Student: The target is the potassium/proton antiporter regulatory subunit, CPA2 family, from Actinomycetes.

Target sequence: MDVERTALPGIGLQHIMTTGRGRQIGVISHRTGRRDLVIYDKEDPDSCIATVALNPDEANAIAELLGTGRIIEHLAELHRQVEGLVTEQIPIAPGSPYDGRPLGDTRSRTRTGASIVAVVRDGQVIASPRPDFVFHAGDIIVVVGTGEGTAAVAQILSDG

Starting binder: MSRRERLRRLRRRAFEFGREALYAFLYWNNDGDGEPPPPGPIEPRFLPLFEQLSLTFFNIYKRLHN

Structure prediction before any mutation:
């Protein structure tokens, strides 16, 4: 989906998307925090057929309403995904094949469906480590996934 | 810094780490082919996982300070 971004000098920033049925819908974000929801004429995209000014609370409310409808459509799938997820803490043991190697070498998400979302090292929490993050023995890895997925990550970090 | 203020600071950091961890799971993907998170607040469907992660980090951080 393409979103076109246009600066409106003296006003703010405009974001426009085109729906699958050809309708252009835009949001103008003013410097004041006001947001205008704009619907453009399908046959004359330079004309708008409706404009609704929204304060910040109203903009947040409409964003939730639009997203809630989509969430309802996927509710059963969402409940299964979230309900089955656990968070585990897994130490990098001395002798691990990944001691001194980058996180990406594990291919953990691809192999297990689980994600390494943080590392605890030397009393610090490192959030969202990138694939080039180099593990050390003594690290504690925070992993999110199914019970089987997180156990598989532990096996990978132990055996390779 | 007082104990109360220190606890508030730890809670704020736990929420920040929880958000980062949620986005790492949902979007960034540690295999390097992820996409950026959408703008705006955390979608309600992910709030239970966000809260679980935030509590996990709060407990980790509390342990690190003991």
């Amino acid at each position: 989906m393409d979103v076109e971004r246009t600066a409106l000098p003296g006003i703010g920033l405009q974001h426009i998307m085109t729906t699958g049925r050809g309708r252009q819908i835009g949001v103008i974000s003013h410097r004041t925090g006001r947001r205008d929801l704009v619907i453009y004429d399908k046959e004359d995209p330079d004309s708008c057929i409706a404009t609704v000014a929204l304060n910040p609370d109203e903009a947040n409310a409409i964003a939730e309403l639009l997203g809630t409808g989509r969430i309802i459509e996927h509710l059963a799938e969402l409940h299964r995904q979230v309900e089955g997820l656990v968070t585990e803490q897994i130490p990098i043991a001395p002798g691990s094949p990944y001691d001194g190697r980058p996180l990406g070498d594990t291919r953990s998400r691809t192999r297990t469906g689980a994600s390494i979302v943080a590392v605890v090292r030397d009393g610090q929490v490192i959030a969202s480590p990138r694939p080039d993050f180099v593990f050390h023995a003594g690290d504690i890895i925070v992993v999110v996934g199914t019970g089987e997925g997180t156990a598989a990550v532990a096996q990978i970090l132990s055996d390779g | 810094m007082s104990r109360r203020e220190r606890l508030r600071r730890l809670r704020r950091r736990a929420f920040e780490f929880g958000r980062e961890a949620l986005y790492a799971f949902l979007y960034w993907n540690n295999d390097g082919d992820g996409e950026p998170p959408p703008p705006g607040p955390i979608e309600p469907r992910f709030l239970p996982l966000f809260e679980q992660l935030s509590l996990t980090f709060f407990n980790i951080y509390k342990r690190l300070h003991n």

Tutor: Every structure and binding effect we discuss, however believable, is computed rather than measured.

Student: The first design makes Asn30Ile in the binder's loop. Asn30 touches target Leu103 and hydrogen-bonds to the backbone of Ile116. What happens?

Tutor: Computed binding goes down. The binder cannot be placed reliably, so there are no new contacts to interpret. A greasy side chain that branches close to the backbone may suit this loop poorly. The starting design remains our baseline.

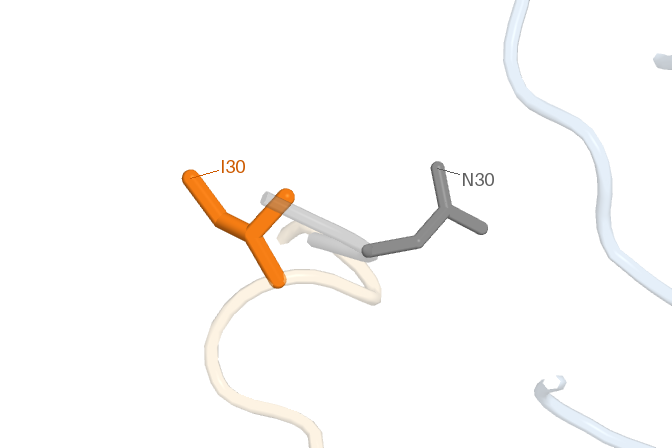
Asn30Ile is shown with the old side chain gray and the new one orange, while target residues, blue in other close-ups, are too distant to appear. Here and below, any dashes link polar atoms that lie close in one sampled model; some don't hold up in repeat predictions, and the text doesn't count them.

Student: What about Arg45Val, in the binder's second helix? The arginine lies against target Leu78.

Tutor: It ranks about level, so we keep the baseline. Valine touches target Leu78 and His79, and binder Phe46 and Leu53 gain contacts with target Val82 and Val144, respectively. This patch apparently accepts a small hydrocarbon as readily as arginine.

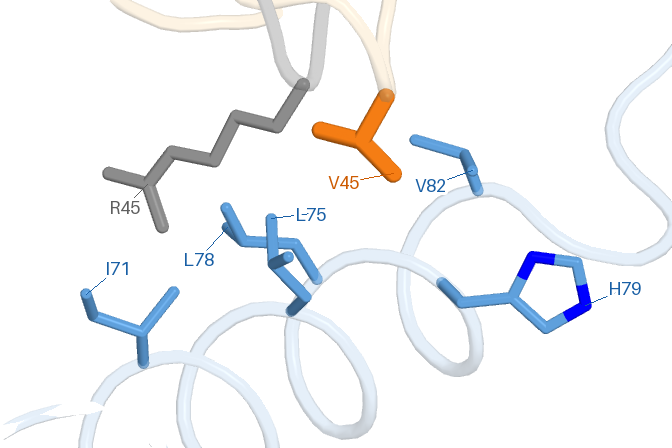
Arg45Val is shown with target Leu75, Leu78, His79 and Val82.

Student: Next, Phe25His comes with Phe46Ile. Phe25, in the binder's first helix, meets target Leu85 and Val144, and its backbone hydrogen-bonds to Arg109. Binder Phe46 rests on target Leu78.

Tutor: The pair comes out behind in the prediction, with no dependable binding arrangement. I suspect the smaller, more polar histidine is a poor partner for leucine and valine, but either mutation could contribute.

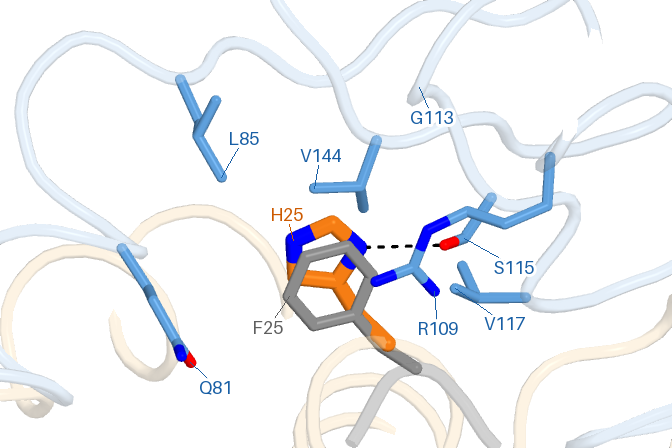
Phe25His appears among target Leu85, Arg109, Val117 and Val144.

Student: How do Leu49Val and Phe57Val fare together in the second helix? Leu49 only grazes target Leu85 and Val144, while Phe57 sits against target Ala118, Val125 and Val142.

Tutor: Predicted binding is weaker, and the binder's position is uncertain. Both side chains stay hydrophobic but shrink, so they may no longer reach across the nonpolar face of the target's strands. Valine also favors helices less.

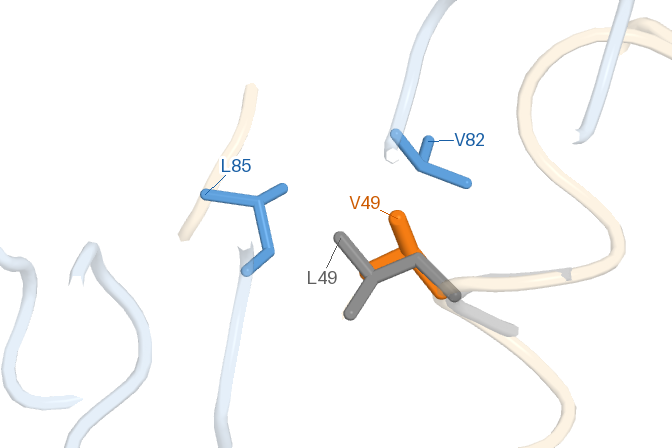
Leu49Val is drawn beside target Val82 and Leu85.

Student: And Leu53Tyr with Phe57Tyr? Binder Leu53 lightly brushes target Thr87 and Val144, and Phe57 occupies that same nonpolar patch.

Tutor: This design ranks far lower and yields no trustworthy pose. Tyrosine might crowd position 53, or bring a hydroxyl to position 57 where it lacks a hydrogen-bond partner. We cannot separate those possibilities.

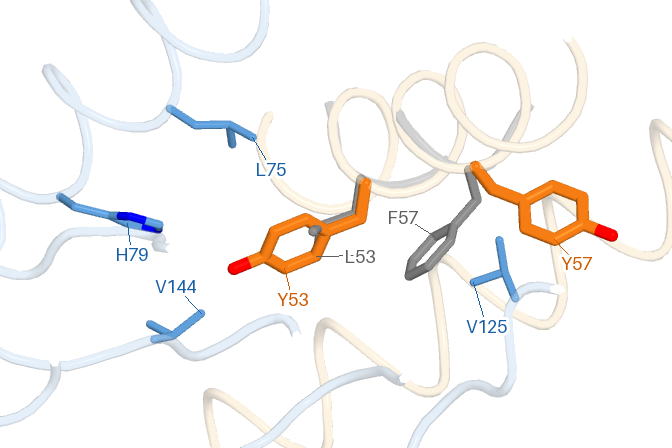
Leu53Tyr and Phe57Tyr are shown with target Leu75, His79, Val125 and Val144.

Student: Now take Asp31Gln with Arg45Met. In the binder's loop, Asp31 touches target Arg107 and Arg109 and hydrogen-bonds to Thr110. Binder Arg45 still leans on target Leu78.

Tutor: Computed binding hardly changes, so neither is kept. The pose shifts, with glutamine touching target Arg107 and Ser108, and methionine touching target Leu78 and His79. Position 31 loses its hydrogen bonds and binder Ala24 loses its packing, but binder Glu35 gains a salt bridge to target Arg130. Gains and losses may cancel.

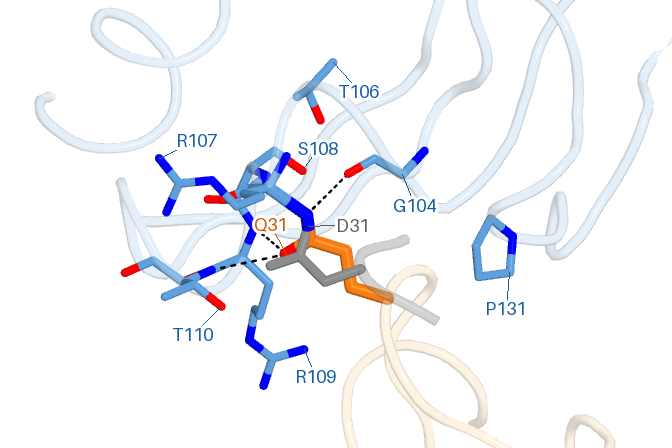
Asp31Gln appears with target Arg107, Ser108, Arg109 and Thr110.

Student: What does Gly32Glu do? That loop glycine makes only glancing contact with target Pro131.

Tutor: The modelled interface improves, and this becomes the baseline. Glutamate itself still only skims Pro131. Elsewhere, binder Glu20 gains a hydrogen bond to target Ser128, while binder Trp28 packs against that serine and bonds through its backbone to target Arg109. Binder Ala24 and Asn30 lose some packing. Replacing flexible glycine may settle the loop, or the negative charge may suit the target's nearby arginines.

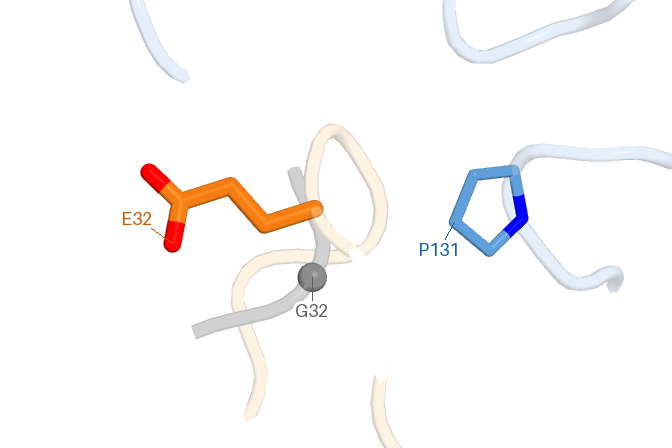
Gly32Glu is drawn next to target Pro131.

Student: With Glu32 carried forward, we try Asp33Gly and Ile60Phe. Loop residue Asp33 scarcely reaches target Pro131, and Ile60, in the second helix, contacts target Gln89 and Val120.

Tutor: The design ranks lower. Phenylalanine keeps those neighbors and adds target Ile140, while glycine stays marginal. However, binder Glu20 loses its bond to target Ser128, and binder Pro48 and Gln52 lose packing. A looser loop or the bulkier ring could be disturbing the wider fit.

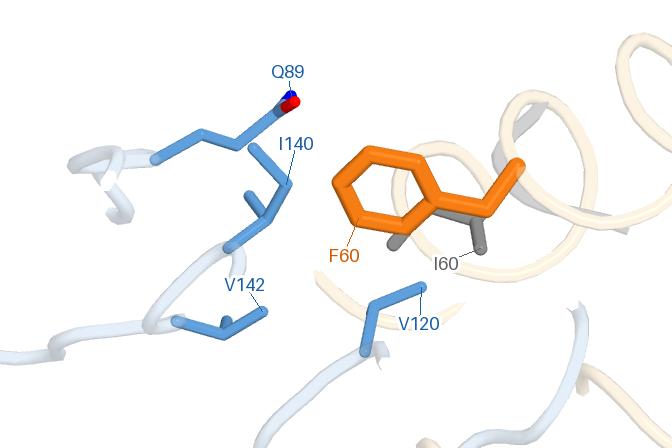
Ile60Phe is shown among target Gln89, Val120, Ile140 and Val142.

Student: Then come Glu20Arg and Ala24Thr in the first helix. Glu20 touches target Ala127 and hydrogen-bonds to Ser128. Binder Ala24 is just within reach of target Arg109, Ser115, Val117 and Ser128.

Tutor: Computed binding goes up, and both mutations join the baseline. Arginine keeps the Ala127 contact but not the hydrogen bond. Threonine now bonds to target Ser128 and packs against Val117, and binder Trp28 reaches target Pro131. Threonine's hydroxyl and methyl seem well matched to this mixed surface, though this comparison cannot divide the credit.

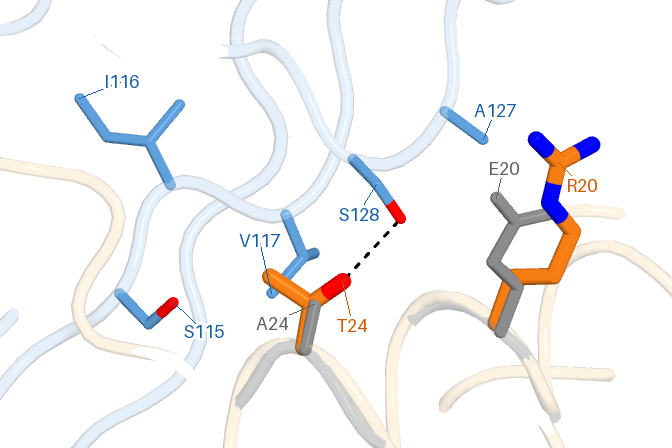
Glu20Arg and Ala24Thr appear with target Val117, Ala127 and Ser128.

Student: What about Phe17Val in the same helix? The ring lies on target Val125 and Ala127.

Tutor: It comes out ahead in the prediction and is carried forward. Valine makes only faint contact with those residues, and binder Leu53 loses its packing against target Val144, so the contacts don't explain the gain. Perhaps the large ring is awkward to accommodate here.

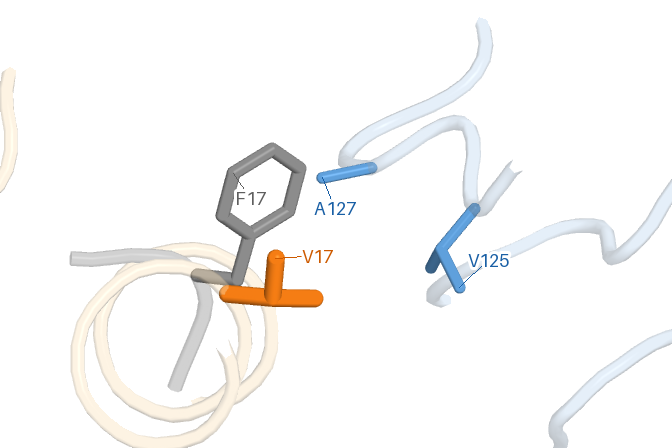
Phe17Val is drawn beside target Val125 and Ala127.

Student: Next is Leu64Ile, near the end of the second helix, where leucine meets target Val120 and Gly123.

Tutor: The prediction is essentially unchanged, and leucine stays. Isoleucine touches the same residues, while binder Arg45 picks up target Gln81. Either hydrophobic shape seems adequate here.

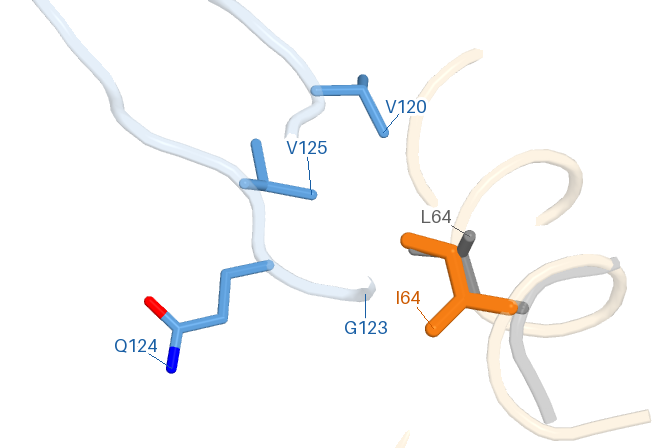
Leu64Ile is shown with target Val120, Gly123, Gln124 and Val125.

Student: How does Arg20Ala compare? In the baseline, that arginine rests against target Ala127.

Tutor: Predicted binding holds steady, so the baseline stands. Alanine only brushes target Ala127 and Ser128. Arginine's length and charge thus look dispensable, which hints that binder Thr24 matters more in the earlier pair.

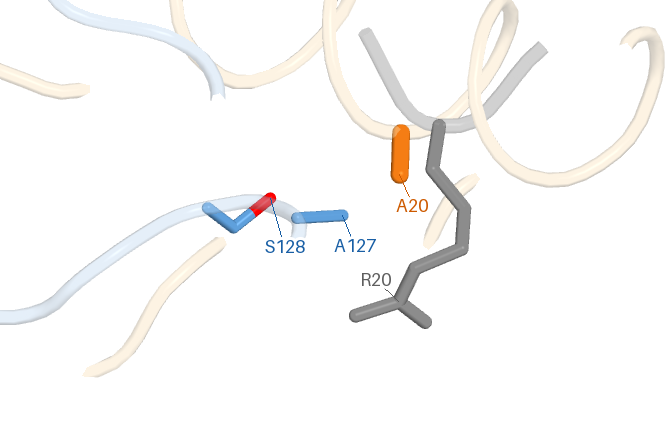
Arg20Ala appears near target Ala127 and Ser128.

Student: And Phe46Thr, replacing the second-helix ring that touches target Leu78?

Tutor: It ranks about the same and isn't adopted. Threonine has only slight contact with target Leu78 and Val82, so the ring probably contributes little. That makes Phe25His the likelier cause of the earlier loss alongside Phe46Ile, although the replacement and the baseline both differ.

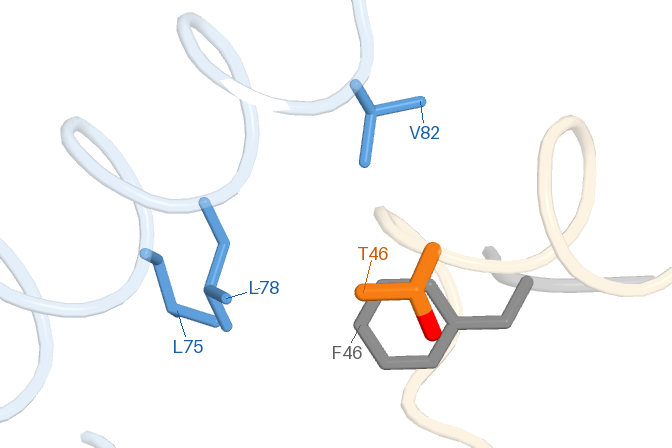
Phe46Thr is drawn with target Leu75, Leu78 and Val82.

Student: What happens with Arg45Leu? In the current baseline, Arg45 lies against target Leu75.

Tutor: Computed binding is about even, and we retain arginine. Leucine meets target Leu78 and His79, as valine and methionine do, and binder Leu53 regains target Val144. Hydrophobic contact with this target helix seems to bring no net benefit.

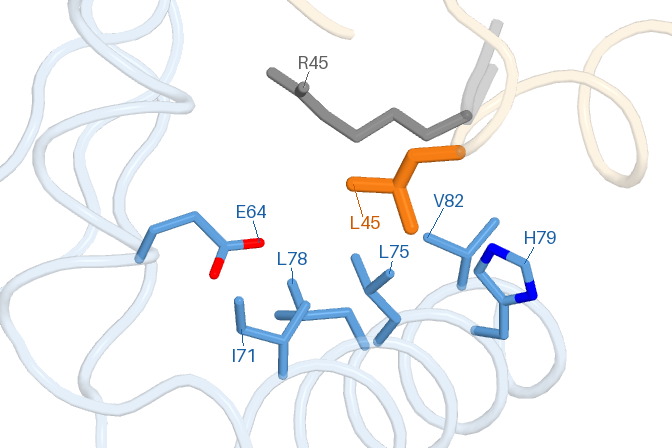
Arg45Leu is shown with target Leu75, Leu78, His79 and Val82.

Student: Suppose Arg45Leu is combined with Ala21Met. Binder Arg45 again starts beside target Leu75, and Ala21, in the first helix, sits against target Val117.

Tutor: The modelled interface deteriorates. Leu45 makes the same contacts as before, and methionine reaches target Val117 and Ala118. Meanwhile, binder Phe57 loses target Ala118 and Val142, and binder Tyr61 loses target Val125. Since Arg45Leu alone is neutral, Ala21Met is the likely cause. Its longer side chain appears to displace the binder's own aromatic rings from the strands.

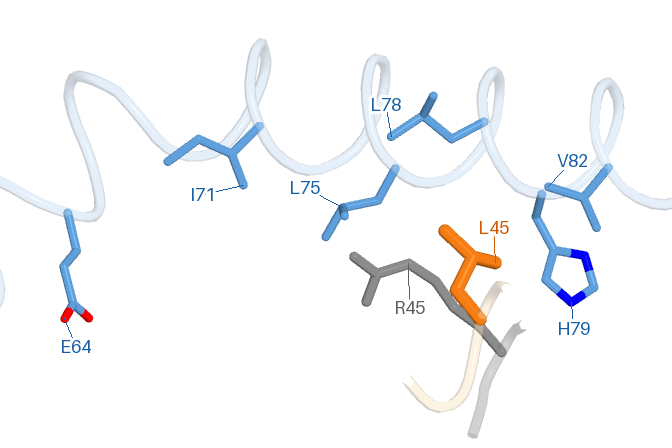
Arg45Leu, from the paired design, appears with target Ile71, Leu75, Leu78 and His79.

Student: What about Asn30Pro in the loop? Asn30 now hydrogen-bonds to the backbone of target Ile116 and Pro129.

Tutor: It roughly ties with the baseline, which we keep. Proline touches target Pro131 in place of those bonds, and binder Asp31 loses its bonds to the backbone of target Ser108 and Arg109. So asparagine's hydrogen bonds look nonessential here. Proline may support a loop shape that isoleucine doesn't, though the two are tested on different baselines.

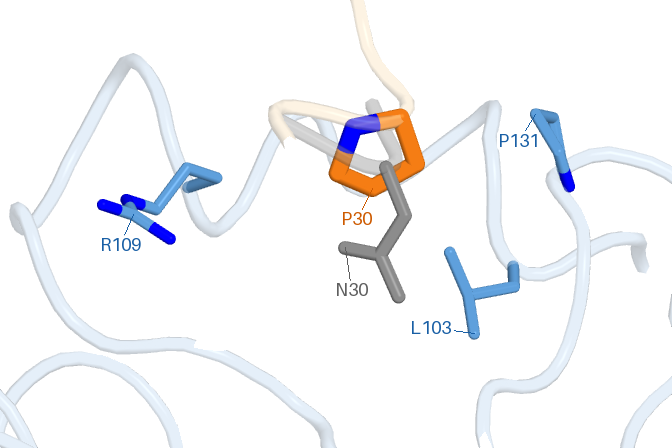
Asn30Pro is drawn with target Leu103, Arg109 and Pro131.

Student: Which design ranks highest overall?

Tutor: The one carrying Phe17Val, Glu20Arg, Ala24Thr and Gly32Glu. Its predicted binding is far stronger than the starting design's, and its interface is modelled with confidence.

Final binder: MSRRERLRRLRRRAFEVGRRALYTFLYWNNDEDGEPPPPGPIEPRFLPLFEQLSLTFFNIYKRLHN

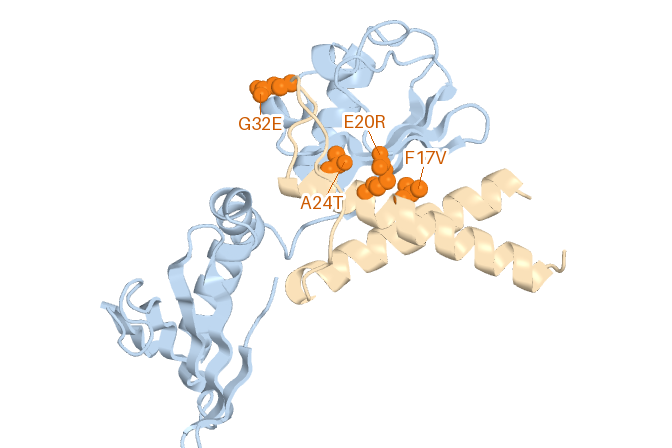
The whole final complex shows the target in pale blue and the binder in pale orange, with side chains that differ from the start as orange spheres.

Student: So what does this target want from a binder?

Tutor: The predictions favor well-fitted hydrophobic side chains over its strands. Binder Phe25 covers target Leu85 and Val144, and binder Phe57 covers target Ala118, Val125 and Val142. Binder Leu49, Leu53, Ile60, Tyr61 and Leu64 extend that surface, while a small Ala21 seems to leave the rings room.

Polar contacts surround this core. Binder Thr24 hydrogen-bonds to target Ser128, and binder Gln52 and Arg63 to target Thr87 and Gln89, respectively. In the binder's acidic loop, Asp31 engages target Arg107 through Thr110, Trp28 lies along target Ser128 through Pro131, and Glu35 pairs with target Arg130. The predictions also prefer glutamate to glycine at binder position 32, and valine to phenylalanine at 17, whereas 20, 45 and 46 are fairly permissive.

They disfavor isoleucine at 30 and, most likely, extra bulk at 21. With less certainty, because those mutations come in pairs, they also argue against histidine at 25, valines at 49 and 57, tyrosines at 53 and 57, and glycine at 33 combined with phenylalanine at 60.